The binder covers a patch of β-strands and neighbouring loops on a type II toxin-antitoxin system toxin of the RelE/ParE family, from Pseudonocardiales. Arginines stand out from the strands, while leucines, valines and prolines make much of the remaining surface greasy. The patch extends along the target's C-terminal tail, which ends in acidic residues.

Target sequence: MYRVVTYPEASDQIDELPPHLLGDYARALDVLAAAPWDGPPHNANNPDAEVRRWLFGPLGVGQVLYLVLEREREVHVLRVVWLELPDD

The starting design is a helical minibinder of 79 residues: SMSPEEAMEASILKVQRLFKEGKLKNAKLVKKIVKRMQRTNDPDEVIEMLKDEDDDELKKTLKDFIKIQFKVQKMMANQ

Predicted structure:
Amino acid sequence: MYRVVTYPEASDQIDELPPHLLGDYARALDVLAAAPWDGPPHNANNPDAEVRRWLFGPLGVGQVLYLVLEREREVHVLRVVWLELPDD
Amino acid sequence: SMSPEEAMEASILKVQRLFKEGKLKNAKLVKKIVKRMQRTNDPDEVIEMLKDEDDDELKKTLKDFIKIQFKVQKMMANQ
Repeated sequence: MYRVVTYPEASDQIDELPPHLLGDYARALDVLAAAPWDGPPHNANNPDAEVRRWLFGPLGVGQVLYLVLEREREVHVLRVVWLELPDD
Repeated sequence: SMSPEEAMEASILKVQRLFKEGKLKNAKLVKKIVKRMQRTNDPDEVIEMLKDEDDDELKKTLKDFIKIQFKVQKMMANQ
């Protein structure tokens, strides 16, 4: 298992996550902690890059930007972004 | 060049910016687009939903969002 380290910018973003994405985000972190190198989408131009993106939520409208520190067995969460639609 | 993942983030942020600036007031249209994308593998079917949209910037932004979303979903399905 990899230890998850959340950077301050990402922590602020996670605090703003809408409730309907919280479960999907939690599941994404569980996958990253277990297998961070298995993360789609695969970047064909730089497939071995330690900076990676993991999509979550309906249709992948949420995204985790993370760094894999393999030697340390750590995943650093750098940013979290999502499509947030206002109430009608 | 931008990776598909970077392009996806950029498209999300551009749609989000249009909402925050008040230029995209019809969240219902975007919600319908997202819902339709769950039901089809054809991006042109979803882009057709924009045929009556008169705002060229909004139309282009949503077309780009739809296209990159299908490209990323295809990449994820091939994992």

All structures and changes in binding described here come from a computer model's assessment of each variant, and none has been measured.

In the starting complex, the binder's helix 1 runs from target P41 and R53, past R79 and V81, to the tail. Helix 2 meets target L59, L85 and P86, and helix 4 lies against target P41, L55, L59 and L83. Each mutant is built on the current lead and compared with it, beginning with this design.

If M to L at position 76 is made, binding to the target is predicted to be comparable. This helix 4 methionine rests against target L55, and leucine does the same. Nearby, binder Q73 picks up contact with target L59 and a hydrogen bond to its backbone, without apparent benefit. Either hydrophobic side chain seems adequate here, and the current lead keeps M76.

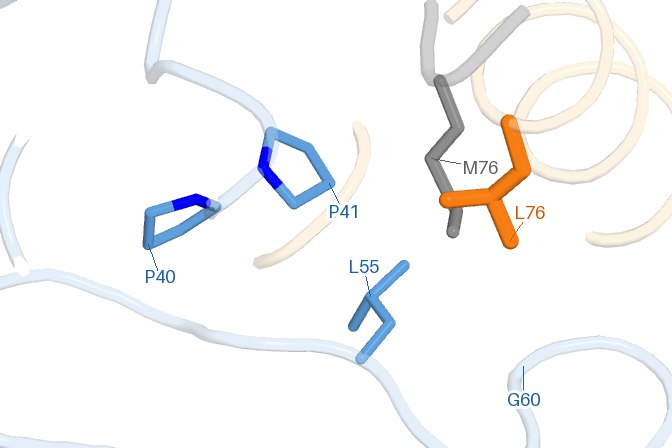
M to L at binder position 76, near target P40, P41, L55 and G60, with the old side chain in gray, the new one in orange and target residues in blue. Each close-up shows one of several predicted models, with close polar atoms joined by dashes; the text follows the consensus of the predictions, so the two can differ.

The predicted effect of F to H at position 65 is that binding gets weaker. F65, also in helix 4, lies against target L83. With histidine, the model cannot place the binder reliably, so the new contacts are unknown. A smaller, more polar ring is plausibly a poor partner for leucine, and F65 stays.

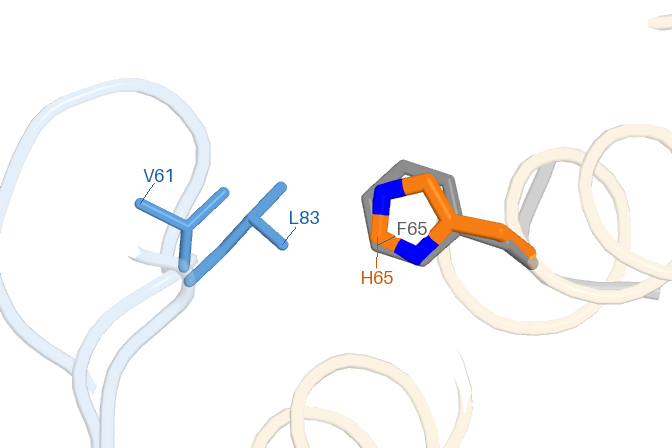
F to H at binder position 65, with the mutant superimposed on the earlier pose beside target V61 and L83.

When M to N at position 8 is introduced, the predicted complex is tighter. The helix 1 methionine only grazes target Q63, whereas asparagine forms a hydrogen bond to the backbone of target G60. Binder Q73 also gains contact with target L59. Glycine leaves its backbone accessible, and a short amide appears well suited to reach it. This mutant becomes the current lead.

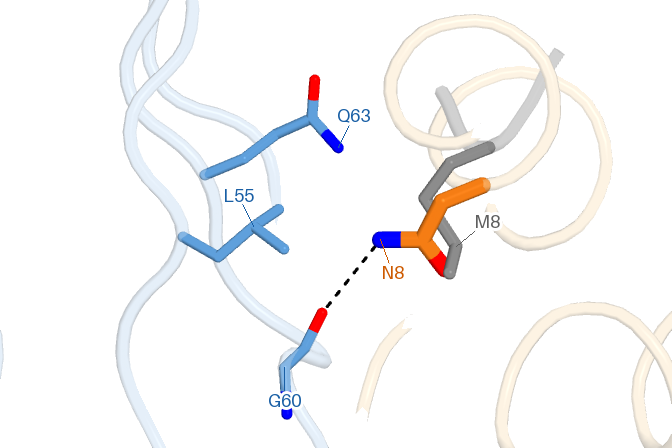
M to N at binder position 8, with target L55, G60 and Q63.

If Q to L at position 73 is made, binding is expected to be poorer. Both side chains sit against target L59 from helix 4, so matching leucine with leucine adds no new partner. Far along the interface, binder Q16 loses a hydrogen bond to the backbone of target W82. The local contacts do not explain the decline, and Q73 is retained.

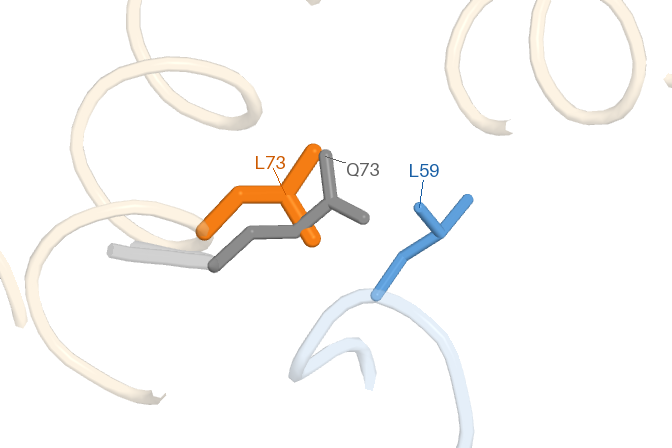
Q to L at binder position 73, next to target L59.

The predicted effect of N to L at position 8 is that binding gets weaker. Leucine cannot make the side-chain hydrogen bond to target G60, and only brushes G60 and Q63. Binder V72 loses target L55 and M76 loses G60, although S3 and Q69 gain hydrogen bonds to the backbone of target H42 and L59, respectively. With both methionine and leucine trailing asparagine, the position seems to reward hydrogen bonding over greasy bulk. N8 stays.

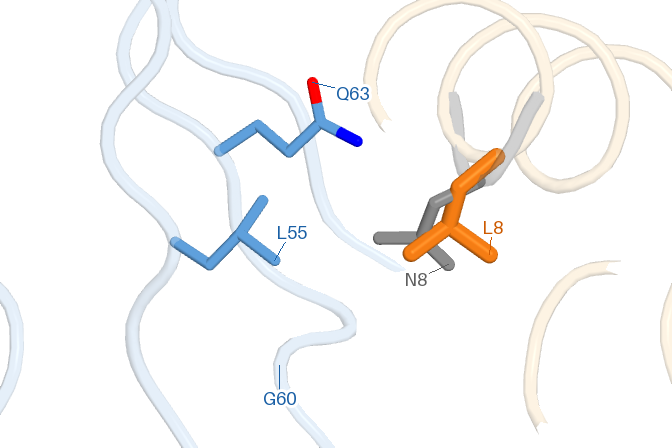
N to L at binder position 8, with target L55, G60 and Q63.

With E to R at position 9, the complex is predicted to be weaker. E9, in helix 1, forms salt bridges with target R53 and R79 and touches V81. Arginine holds no consistent contact with the target, and the binder takes up a different pose. Bringing a positive charge to an already positive site probably undoes the original arrangement, so E9 is kept.

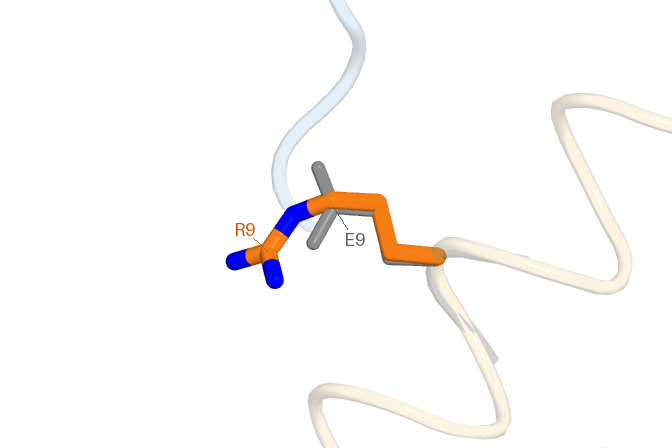
E to R at binder position 9, with the earlier binder superimposed on the new pose and no target residue near enough to draw.

If K to R at position 31 is made, binding is expected to be much the same. The helix 2 lysine leans on target L85. Arginine preserves this and adds a hydrogen bond to the backbone of target P86 and a salt bridge with D88, while binder Q16 loses its bond to target W82. Polar contacts at the end of a tail may be worth little because water competes for them. The current lead keeps K31.

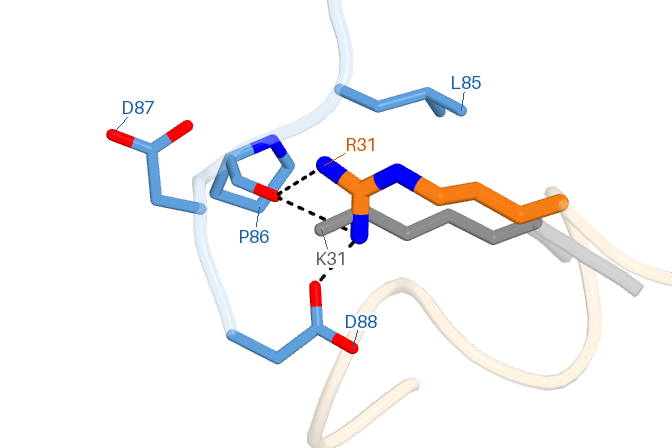
K to R at binder position 31, alongside target L85, P86, D87 and D88.

The computed effect of Q to K at position 79 is a loss of binding strength. This is the binder's last residue, in a loop beyond helix 4. Here the glutamine touches target W54 and L55 and hydrogen bonds to the L55 backbone, whereas lysine finds no lasting partner. A neutral amide may settle against this surface more readily than a charged amine, and Q79 remains.

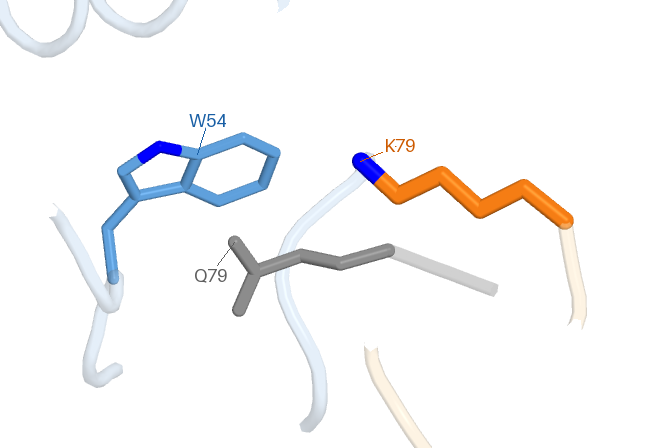
Q to K at binder position 79, with the earlier binder superimposed on the new pose near target W54.

When K to D at position 31 is introduced, the modelled complex is weaker. Aspartate still touches target L85, but binder V15 loses contact with target L83. The mutation puts a negative charge near target D87 and D88, and repulsion would explain why it fares worse than either lysine or arginine. It is not carried forward.

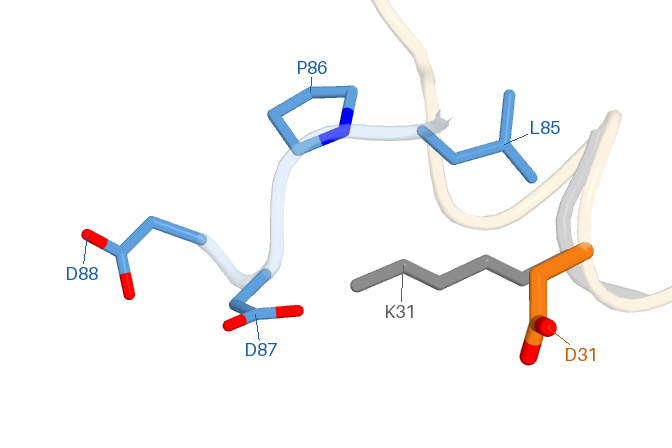
K to D at binder position 31, alongside target L85, P86, D87 and D88.

If E to F at position 5 is made, binding is predicted to be poorer. Near the start of helix 1, E5 lies against target R53 and L55, with a hydrogen bond from its own backbone to target Q63. Phenylalanine keeps all of this and also reaches target P41 and H42. However, binder N8 switches its hydrogen bond from target G60 to Q63, E6 leaves target R53, and Q16 loses its bond to target W82. Binder Q73 gains a bond to the target L59 backbone. The ring's wider reach apparently fails to make up for the rearrangement and the lost negative charge, so E5 stays.

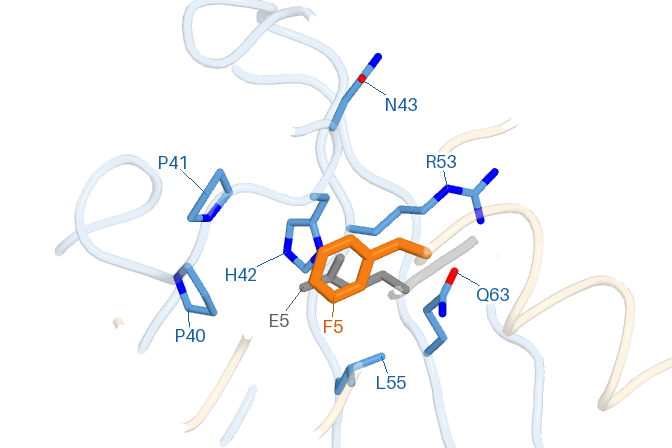
E to F at binder position 5, among target P41, H42, R53, L55 and Q63.

The expected effect of E to N at position 5 is that binding weakens. Asparagine retains the contacts with target R53 and L55 and the backbone hydrogen bond to Q63, so the contacts alone give no reason. Glutamate's charge or length may matter beside R53 even without a salt bridge. The current lead is unchanged.

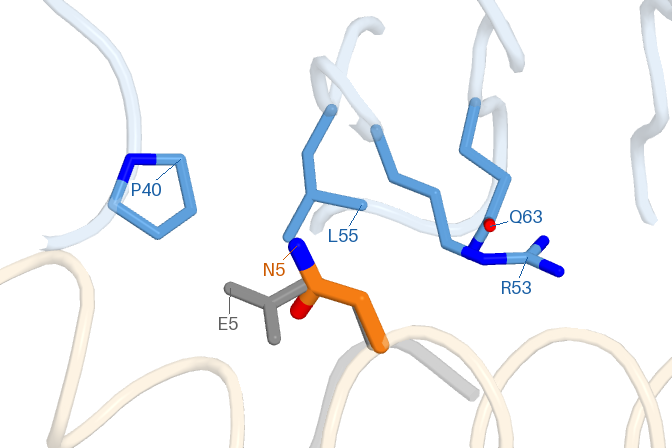
E to N at binder position 5, with target P40, R53, L55 and Q63.

When E to Q at position 6 is introduced, the predicted complex is about as tight as before. The helix 1 glutamate touches target R53, while glutamine touches target H42 instead, so this charge seems dispensable. Binder Q16 again loses its bond to target W82. Since that bond disappears in both neutral and weaker mutants, its loss is a poor guide to the outcome. E6 is kept.

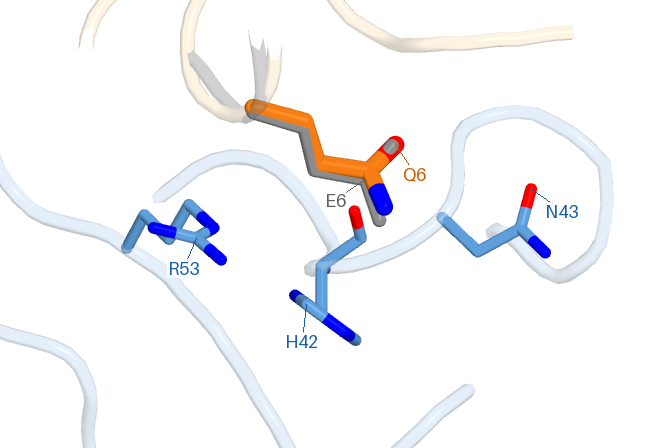
E to Q at binder position 6, near target H42, N43 and R53.

If E to D at position 9 is made, binding is expected to be far poorer. The salt bridges with target R53 and R79 and the contact with V81 vanish. The binder shifts to another pose, where aspartate only skims target E84 and P86. The charge is the same and the side chain just one methylene shorter, which suggests that reach matters as well as charge. E9 stays.

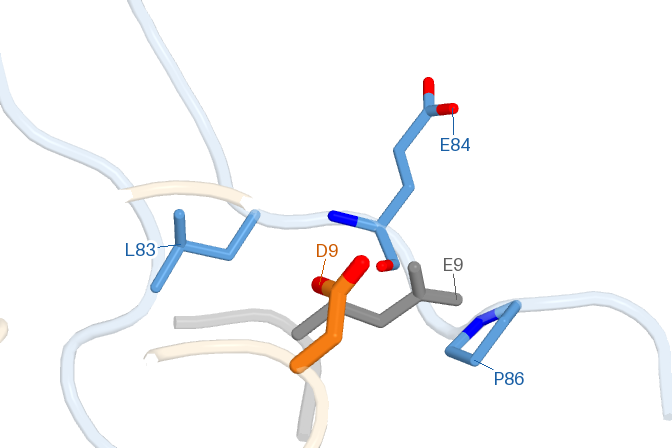
E to D at binder position 9, with the earlier binder superimposed on the new pose near target L83, E84 and P86.

The predicted effect of Q to N at position 16 is that binding gets much stronger. In the current lead, this helix 1 glutamine hydrogen bonds to the backbone of target W82. Asparagine bonds to the backbone of both W82 and E84, adds a bond to the E84 side chain, and nestles against L83 and E84. An amide can both donate and accept hydrogen bonds, and the shorter one seems to hold these groups at the right distance from this stretch of backbone. The mutant, carrying N8 and N16, becomes the current lead.

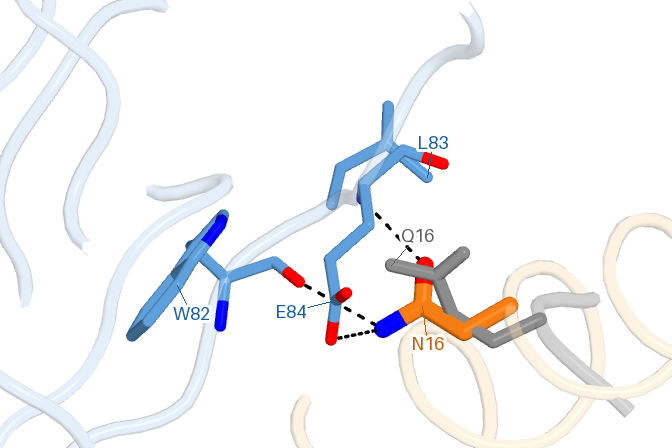
Q to N at binder position 16, beside target W82, L83 and E84.

When V to K at position 15 is introduced, the complex is predicted to be far weaker. V15, in helix 1, joins binder I12 and F65 around target L83. With lysine, the model finds no dependable placement for the binder. A long, charged side chain probably disrupts this hydrophobic cluster, and V15 is retained.

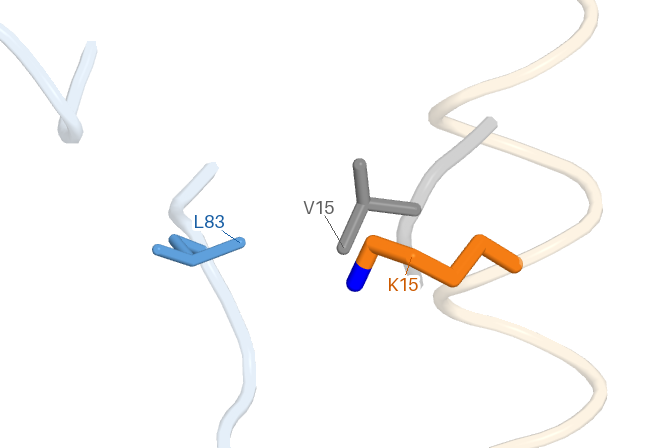
V to K at binder position 15, with the mutant superimposed on the earlier pose beside target L83.

If K to R at position 31 is made again, now alongside N16, binding is expected to be comparable. Arginine once more keeps the contact with target L85, bonds to the P86 backbone and pairs with D88. This time binder M75 loses target P41. In both backgrounds the added tail contacts bring no net predicted gain, and K31 stays.

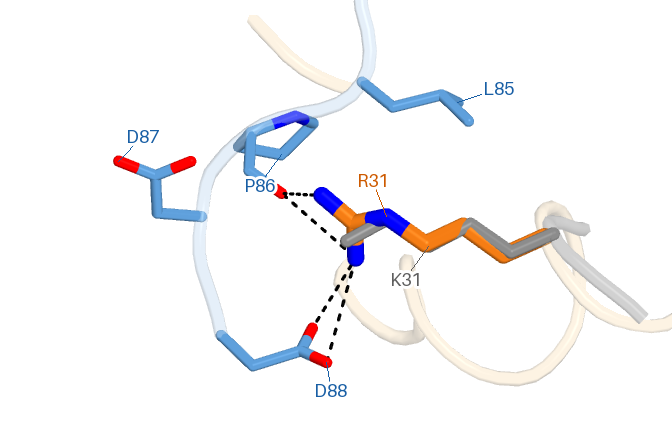
K to R at binder position 31 in the N16 background, with target L85, P86, D87 and D88.

The predicted effect of E to K at position 9 is that binding gets much weaker. Lysine puts a positive charge close to target R53 and R79, replacing the salt bridges with probable repulsion. Binder V34 also loses target L59. Together with the arginine and aspartate mutants, this points to a site that needs both negative charge and sufficient length. E9 is kept.

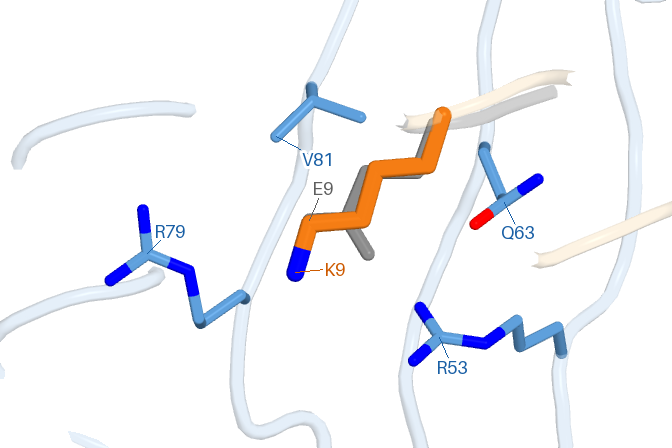
E to K at binder position 9, with target R53, Q63, R79 and V81.

When E to D at position 5 is introduced, the modelled complex is weaker. Aspartate still touches target R53, but the backbone hydrogen bond to target Q63 is gone. Binder E6, F65 and V72 also lose target R53, L83 and L55, respectively. Charge alone appears insufficient here, and glutamate's particular combination of length and charge may be why it outperforms phenylalanine, asparagine and aspartate. E5 stays.

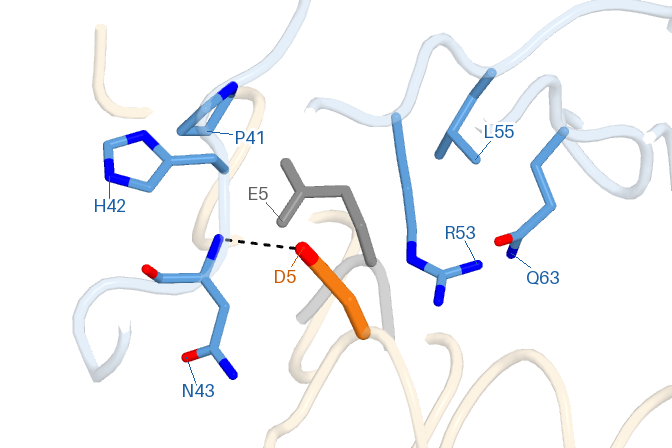
E to D at binder position 5, among target P41, H42, R53, L55 and Q63.

The best design overall carries M to N at position 8 and Q to N at position 16. It is predicted to bind far better than the starting design, and the model is confident about its interface.

Final sequence: SMSPEEANEASILKVNRLFKEGKLKNAKLVKKIVKRMQRTNDPDEVIEMLKDEDDDELKKTLKDFIKIQFKVQKMMANQ

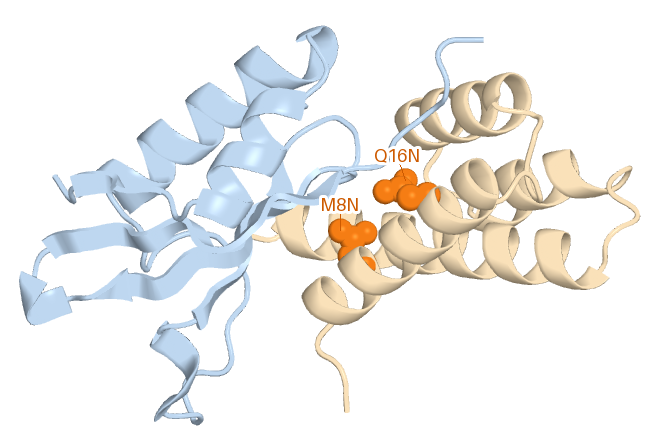
The whole final complex, with the target in pale blue, the binder in pale orange and the side chains that differ from the start as orange spheres.

For this target, the predictions favor a binder whose helix 1 presents polar side chains of just the right length. They call for glutamate at position 9 to pair with target R53 and R79, and glutamate at position 5 beside R53. Asparagine is preferred at position 8, facing the target G60 backbone, and especially at position 16, facing the backbone of target W82 and E84.

The predictions also favor a hydrophobic setting for target L83, supplied by binder V15 and F65 along with I12. Binder F19, A27 and V30 cover target L85 and P86, and V34 and M37 cover L59, though these positions and I12 are untested. Glutamine is the preferred option of those tried at binder positions 73 and 79. There is some freedom elsewhere, with E or Q at position 6, K or R at 31, and M or L at 76.

The changes to avoid are positive charge at position 9, shortening either of the glutamates at 5 and 9, polar or charged replacements at 15 and 65, and an acid at 31 near the target's acidic tail. Greasier side chains at positions 5, 8 and 73 are also disfavored, and extra contacts do not by themselves mean stronger predicted binding.